# Side-chain swaps in a minibinder against ribonuclease Y

The binder covers a mixed surface on archaeal ribonuclease Y: a hydrophobic patch formed by helices, an exposed polar loop, and scattered lysines and arginines. All structures and binding effects here are computed rather than measured, and may be mistaken.

Target sequence, possibly one domain of the protein: MLSEEFFEKLKQSILPHFEETGGHEIEHTERVYRLCLTIAKTEKIDLDIIRAAALLHDIARKKQEEMNNTICHADEGAKMARELLTEVEFPKEKIDEVSYAIKVHRYSTKIKPDTKEAQILQDADRLDSLGATIIARCFAFNGKRNIRTYDPLIPPNKDHKDKQTTAVNFFYEKILKLKPETFNTKKGIEIAKLRYDFVQEFLERFIKEWKGEE

Starting binder, 91 residues: QSLAELLAMQPEDVDDPEYRQLLRALHEVLKSGKASPEVQEQIREAIAFHGEGAEIESAYGDFPDMEEYRLAAAEAAQEALRAYFRERGLQ

The predicted pose of the binder on its target:
């Protein structure tokens, strides 16, 4: 099992890939890393694989943007991770499993992850779109785009081709579609339910306060 | 896979690598300068539609409907490229 110092050096080496992103991508990566470790405590898995996969899973996002989204960051990130892990002398016999976990981590591509490490990474990545931090990030992002907070006369869009209408509607359109039962691991489902329920509680209180009822 | 084959596919059959090929084709047509102003605008709209989905994913993460979003974006890309080939007589 590799040391904490190895993974701290690995994290430092990837920071250039997150420059010009405003720090959001490295913060996301750090949260996903911690969630992976939390879920891993309940599983029999290789900690070297999951720690490397979590740290490296989004290193290609800047490149995807620079190439006008003509590449997928999961596919390209898997290739970049293989090269980087070779350079830092990560155990050769584990590199394929790290690369695989990164390649399949996007839930929406519908590729079912075949390893526990890949299942954990996908769960952790999706968990970062639930709970308290997504509430804050949603309003901050929508505020930057001058999206209205809430209008009870404007229902959530049912067609993904429509422009976003309000920040509150985004929760019903996207965030609350992350159903806990669709997660891979028992621990991931457990955390997803807690985070999902918190978002619902927030929305219920928000709407009552909007109406002056609490 | 040839562009003609990609344009003959149903949108729901276009996988992610094929979709990325369609996006590259849109950018190549714009760079060429050969499309009419009307078709250039249609191509820009198809690219902007994709860019909106990518921005959401970057800001908030990957959601279940991103596959449906990719399907719609692929359809828009196919429509724009077909319009280009039609006005060029390259059917």
């Amino acid at each position: 099992m590799l040391s904490e110092e190895f993974f701290e050096k690995l994290k430092q080496s990837i920071l250039p890939h997150f420059e010009e992103t405003g720090g959001h991508e490295i913060e996301h990566t750090e949260r996903v890393y911690r969630l992976c470790l939390t879920i891993a405590k309940t599983e029999k898995i290789d900690l070297d694989i999951i720690r490397a996969a979590a740290l490296l899973h989004d290193i290609a996002r800047k490149k995807q943007e620079e190439m006008n989204n003509t590449i997928c960051h999961a596919d390209e990130g898997a290739k970049m991770a293989r090269e980087l892990l070779t350079e830092v002398e990560f155990p050769k016999e584990k590199i394929d499993e790290v690369s695989y976990a990164i390649k399949v981590h996007r839930y929406s591509t519908k590729i079912k992850p075949d390893t526990k490490e890949a299942q954990i990474l996908q769960d952790a990545d999706r968990l970062d779109s639930l709970g308290a931090t997504i509430i804050a990030r949603c309003f901050a992002f929508n505020g930057k785009r001058n999206i209205r907070t809430y209008d009870p006369l404007i229902p959530p869009n049912k067609d993904h081709k429509d422009k976003q209408t309000t920040a509150v509607n985004f929760f019903y359109e996207k965030i609350l579609k992350l159903k806990p039962e669709t997660f891979n691991t028992k621990k991931g489902i457990e955390i997803a339910k807690l985070r999902y329920d918190f978002v619902q509680e927030f929305l219920e209180r928000f709407i009552k306060e909007w109406k002056g009822e609490e | 896979q040839s562009l003609a084959e990609l344009l003959a596919m149903q949108p729901e059959d276009v996988d992610d690598p094929e979709y990325r090929q369609l996006l590259r084709a849109l950018h190549e047509v714009l760079k060429s300068g050969k499309a009419s102003p009307e078709v250039q605008e249609q191509i820009r709209e198809a690219i902007a539609f994709h860019g909106e989905g990518a921005e959401i994913e970057s800001a908030y993460g990957d959601f279940p409907d991103m596959e449906e979003y990719r399907l719609a974006a692929a359809e828009a890309a196919q429509e724009a490229l077909r319009a280009y080939f039609r006005e060029r007589g390259l059917q």

The binder's helix 2 lies along the target loop N68 to C72, helix 3 reaches the hydrophobic patch around F141 and F170, and helix 4 meets H160 and K174. Each variant is made from, and compared with, the best design so far, called the template.

## L to V at position 23

Does this swap favour or disfavour binding? It is predicted to do neither, so the template stays. In helix 2, leucine and the shorter valine both only graze the loop around target T70, leaving little packing to lose.

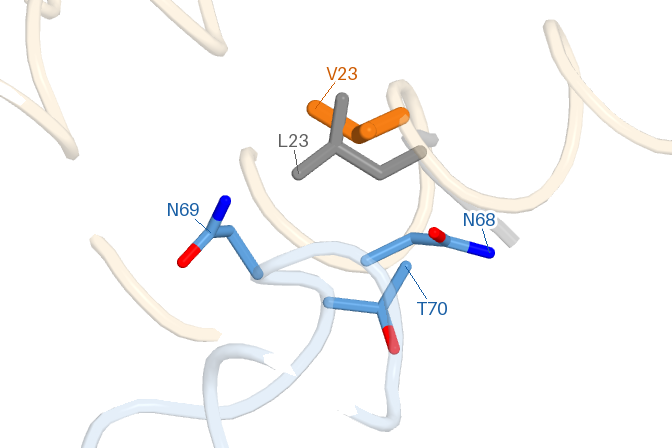
L to V at position 23, with the old side chain gray, the new one orange, and target N68, N69 and T70 blue. These views use one predicted model apiece and draw its polar contacts as dashes; some don't hold up in repeat predictions, and the text doesn't count them.

## R to A at position 20

How does this swap rate for binding? Harmful, by prediction, and it is dropped. R20 in helix 2 hydrogen-bonds to the backbone of target N69 and I71 and rests against T70, I71 and C72. The variant cannot be placed reliably on the target, plausibly because alanine lacks arginine's reach and side-chain hydrogen-bond donors.

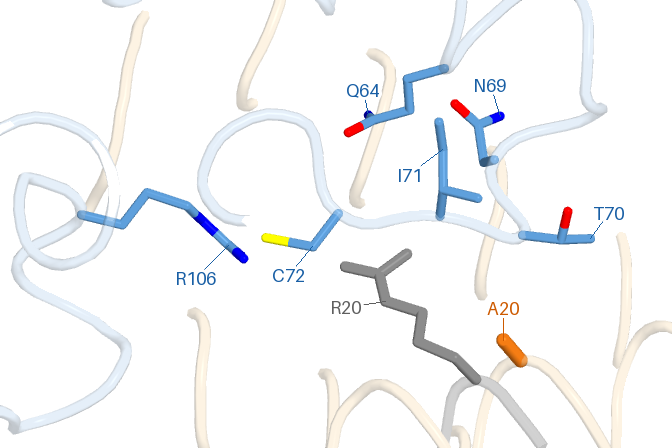
R to A at position 20, with target N69 to C72 and R106.

## R to Q at position 24

Does this swap make a better binder? No, predicted binding is about the same, and the template stands. Glutamine in helix 2 still leans on target T70 but loses arginine's hydrogen bond to its backbone, suggesting that this bond is dispensable.

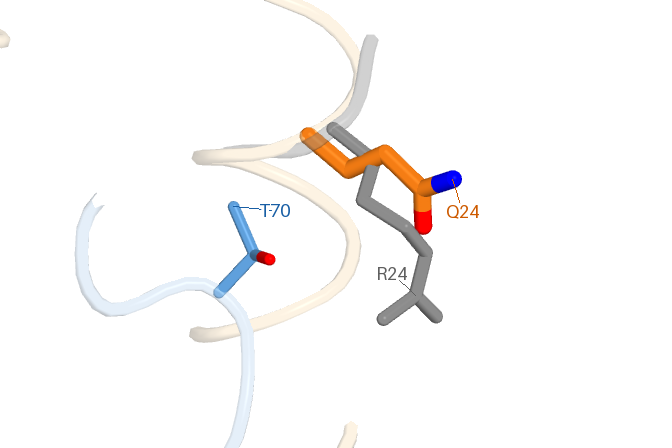
R to Q at position 24, with target T70.

## H to R at position 50 and M to D at position 66

Is this pair a gain or a loss for binding? A large predicted loss, so neither swap is kept. H50 in helix 3 sits against target N69, while M66 in helix 4 skims target S108 and K174. The variant has no dependable modelled arrangement, so contacts cannot explain the loss or assign it to either new charge.

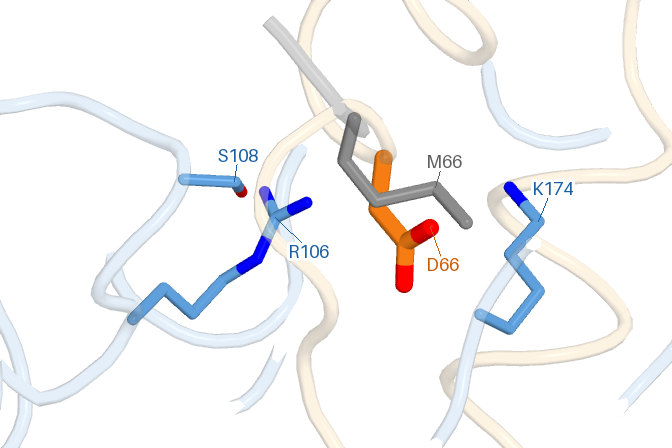
M to D at position 66, with target R106, S108 and K174.

## E to D at position 68

Is binding favoured or disfavoured by this swap? Neither, as modelled, and E68 stays. In helix 4, a backbone hydrogen bond to target H160 gives way to packing. The binder's neighbouring Y69 gains a hydrogen bond to the H160 backbone and contact with target K174, which may compensate.

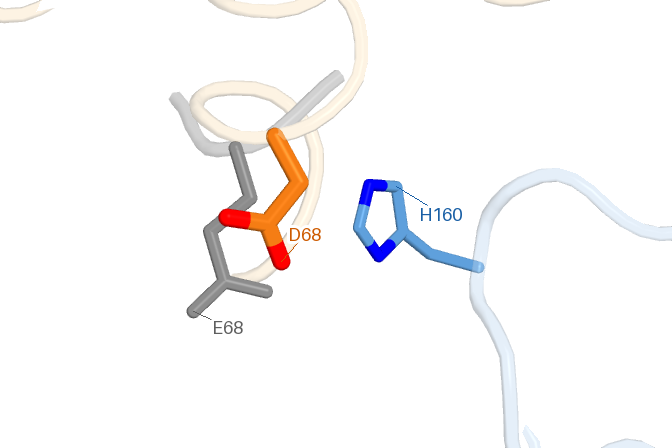
E to D at position 68, with target H160.

## G to D at position 51

How should this swap be rated? Beneficial for predicted binding, and the variant becomes the template. Glycine in helix 3 hardly reaches target N69, whereas aspartate hydrogen-bonds to it. A carboxylate is a natural partner for an asparagine amide, which probably explains the gain.

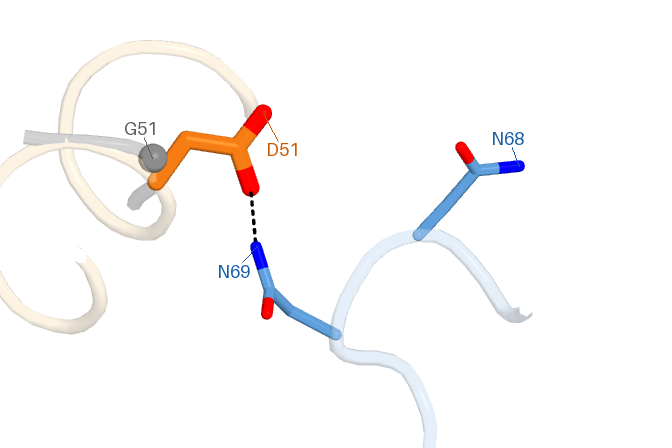
G to D at position 51, with target N68 and N69.

## P to A at position 64

Is the binder better for this swap? No, it is predicted to be much the same, so proline stays. At the start of helix 4, alanine keeps contact with target Y107 but loses K177. Elsewhere, binder E52 gains a salt bridge with target R145, perhaps offsetting that loss.

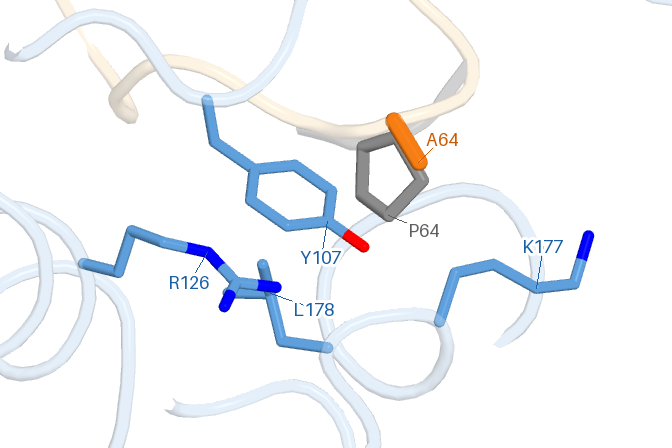
P to A at position 64, with target Y107, K177 and L178.

## Y to F at position 60 and F to G at position 63

Would you call this pair a gain or a loss? The prediction is a wash, and the template is unchanged. F60 in helix 3 keeps tyrosine's packing against target I134, C138, F141 and F170, and adds I175. In the following loop, glycine gives up the packing of F63 against target S129, K174, I175 and L178. The swaps could each be neutral, or could cancel.

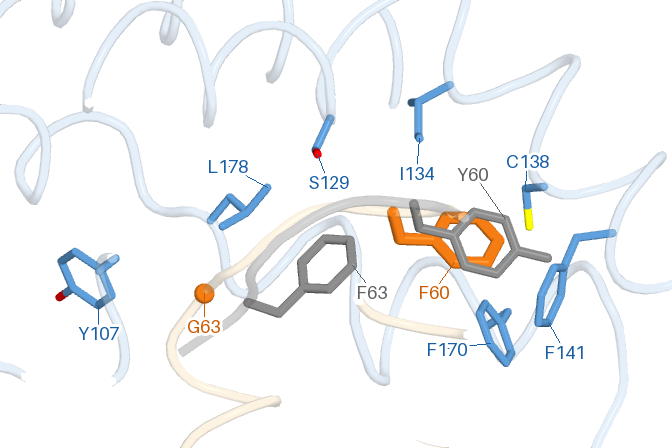
Y to F at position 60 and F to G at position 63, with target S129, I134, F141, F170 and L178.

## D to W at position 65

Does this swap help or hinder binding? It is expected to do neither, and is set aside. Tryptophan in helix 4 trades a salt bridge with target K174 for a hydrogen bond to its backbone and packing against H160, K174 and K177. With some contacts also lost elsewhere, the exchange appears even.

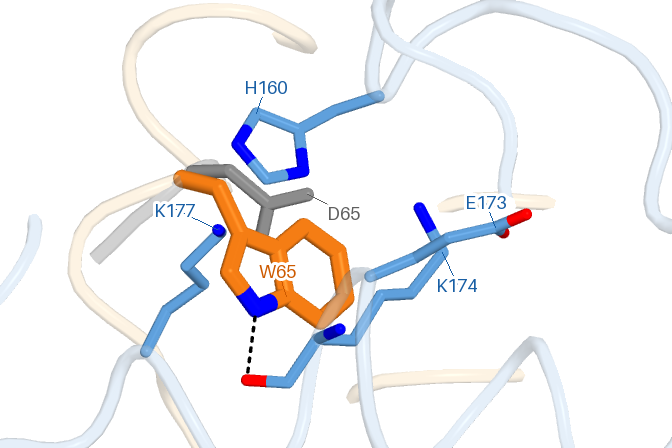
D to W at position 65, with target H160, K174 and K177.

## Y to L at position 60

What rating does this swap earn? Beneficial for computed binding, and it is carried forward. Leucine keeps the backbone hydrogen bond to target S129 and the packing in the hydrophobic patch, and adds contact with R137. Binder I56 gains contact with target F141, while binder E52 and E57 form salt bridges with R145 and R61, respectively. A smaller hydrophobic side chain may let helix 3 settle better.

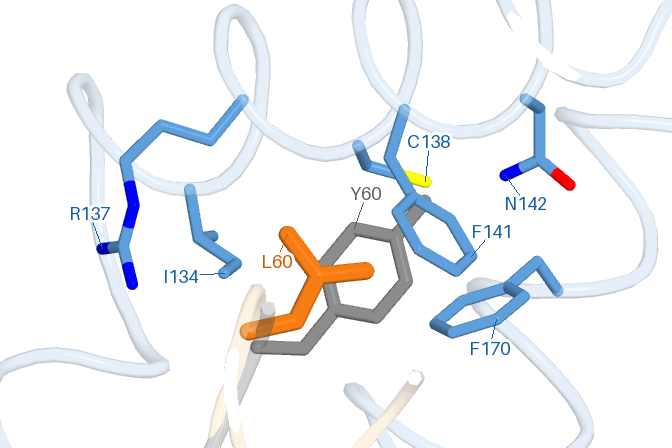
Y to L at position 60, with target I134, R137, C138, F141 and F170.

## F to G at position 63

Does this swap alone make a better binder? Yes, it is predicted to, and it joins the template. The ring's packing against target S129, K174, I175 and L178 largely disappears. However, binder L60 now reaches target K174, binder F49 meets H160, and binder S58 hydrogen-bonds to E25. A more flexible loop may let its neighbours fit better. The same swap gave no net gain alongside F60, so the benefit may depend on L60.

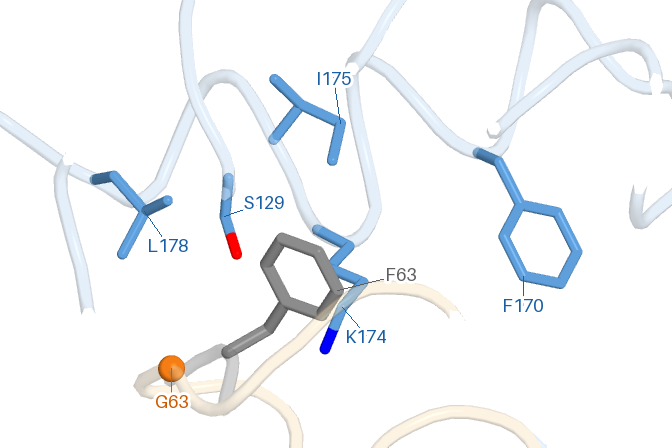
F to G at position 63, with target S129, K174, I175 and L178.

## L to V at position 23, on the current template

Is this swap a gain or a loss here? Seemingly neither in the prediction, so leucine stays. Both side chains only brush target N69 and T70. Binder D16 gains contact with target T109, while binder S58 loses its hydrogen bond.

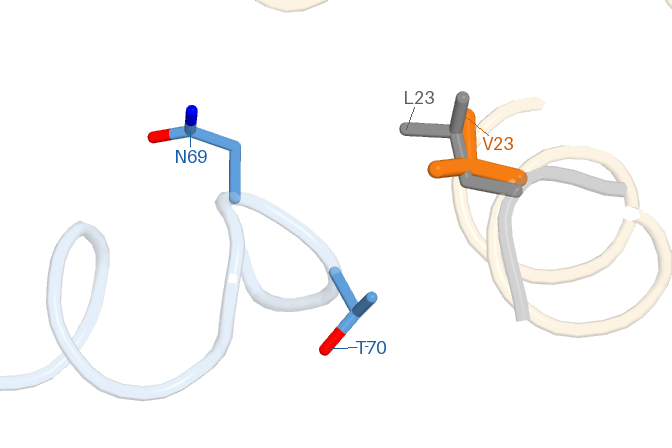
L to V at position 23, with target N69 and T70.

## E to D at position 57 and M to D at position 66

Does this pair favour or disfavour binding? It disfavours predicted binding and is dropped. In helix 3, E57 forms a salt bridge with target R106, whereas the shorter D57 pairs with R61. Binder D66 gains a hydrogen bond to target H160, but binder I56 and L60 lose contact with K174, and binder R70 approaches the like-charged K110. Both variants carrying D66 fare worse, which casts suspicion on it without isolating it.

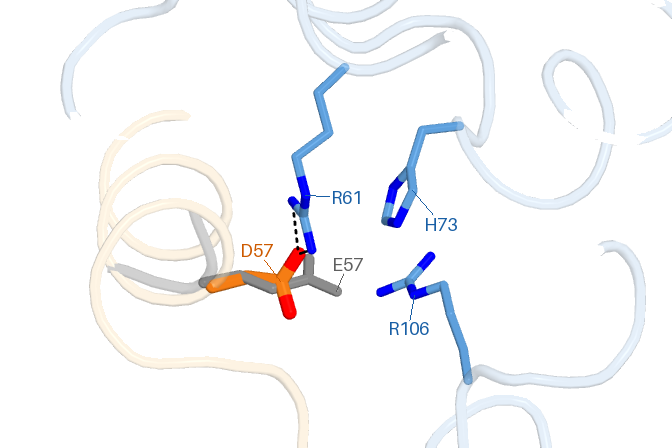
E to D at position 57, with target R61, H73 and R106.

## Y to F at position 69

How does this swap rate as a modification? Neutral for modelled binding, and the template holds. Either ring in helix 4 lies against target H160, so the hydroxyl seems to add little.

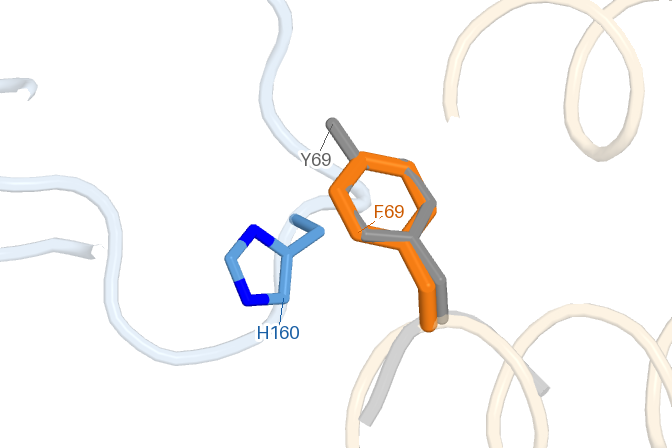
Y to F at position 69, with target H160.

## L to V at position 23 and H to V at position 50

Do these swaps make a better binder? Yes, by prediction, and both are kept. V23 now rests against target T70, while V50 has less contact with target N69 than histidine does. Target K110 exchanges its salt bridge with binder E67 for one with D15. Since V23 alone is neutral on this template, the gain probably comes from V50 or the combination, though the contacts offer no clear reason.

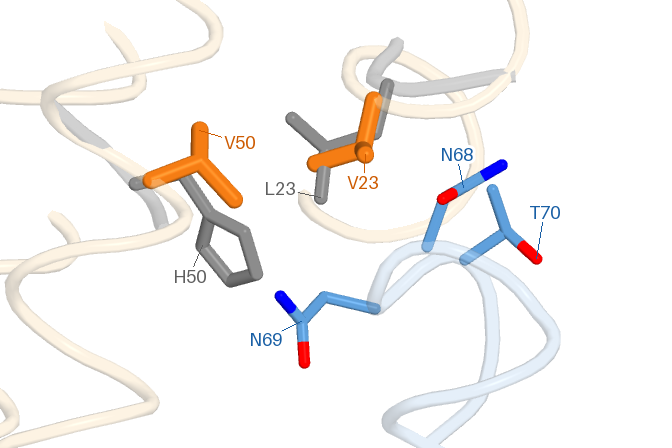
L to V at position 23 and H to V at position 50, with target N68, N69 and T70.

## What this target wants from a binder

The best design carries V23, V50, D51, L60 and G63. Its predicted binding is far better than that of the start, and its interface is modelled with confidence.

Final sequence: QSLAELLAMQPEDVDDPEYRQLVRALHEVLKSGKASPEVQEQIREAIAFVDEGAEIESALGDGPDMEEYRLAAAEAAQEALRAYFRERGLQ

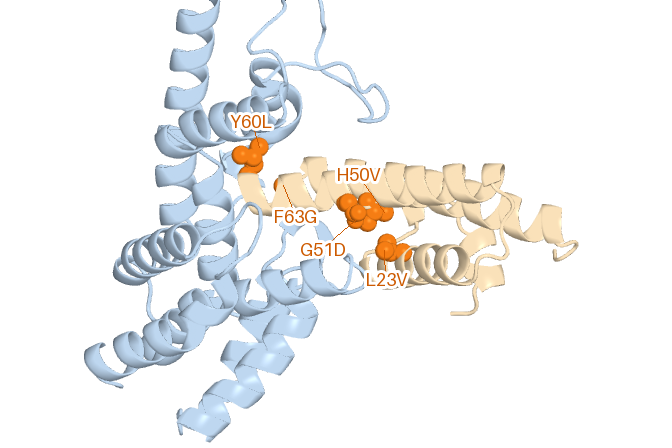
The final complex, with the target pale blue, the binder pale orange, and side chains that differ from the start as orange spheres.

At the target's polar loop, the predictions favour hydrogen bonding from the binder: arginine at position 20 for the backbone and aspartate at 51 for N69. At the hydrophobic patch, they favour leucine over tyrosine at binder position 60, supported by I56 and followed by glycine at 63. Binder E52 and E57 supply acidic partners for target arginines, and valine suits position 50, at least alongside V23.

Binder positions 24, 64, 65, 68 and 69 tolerate the swaps tried without predicted gain, so extra contact alone is a poor guide. The predictions argue against trimming R20 to alanine, and against combining D66 with either R50 or D57.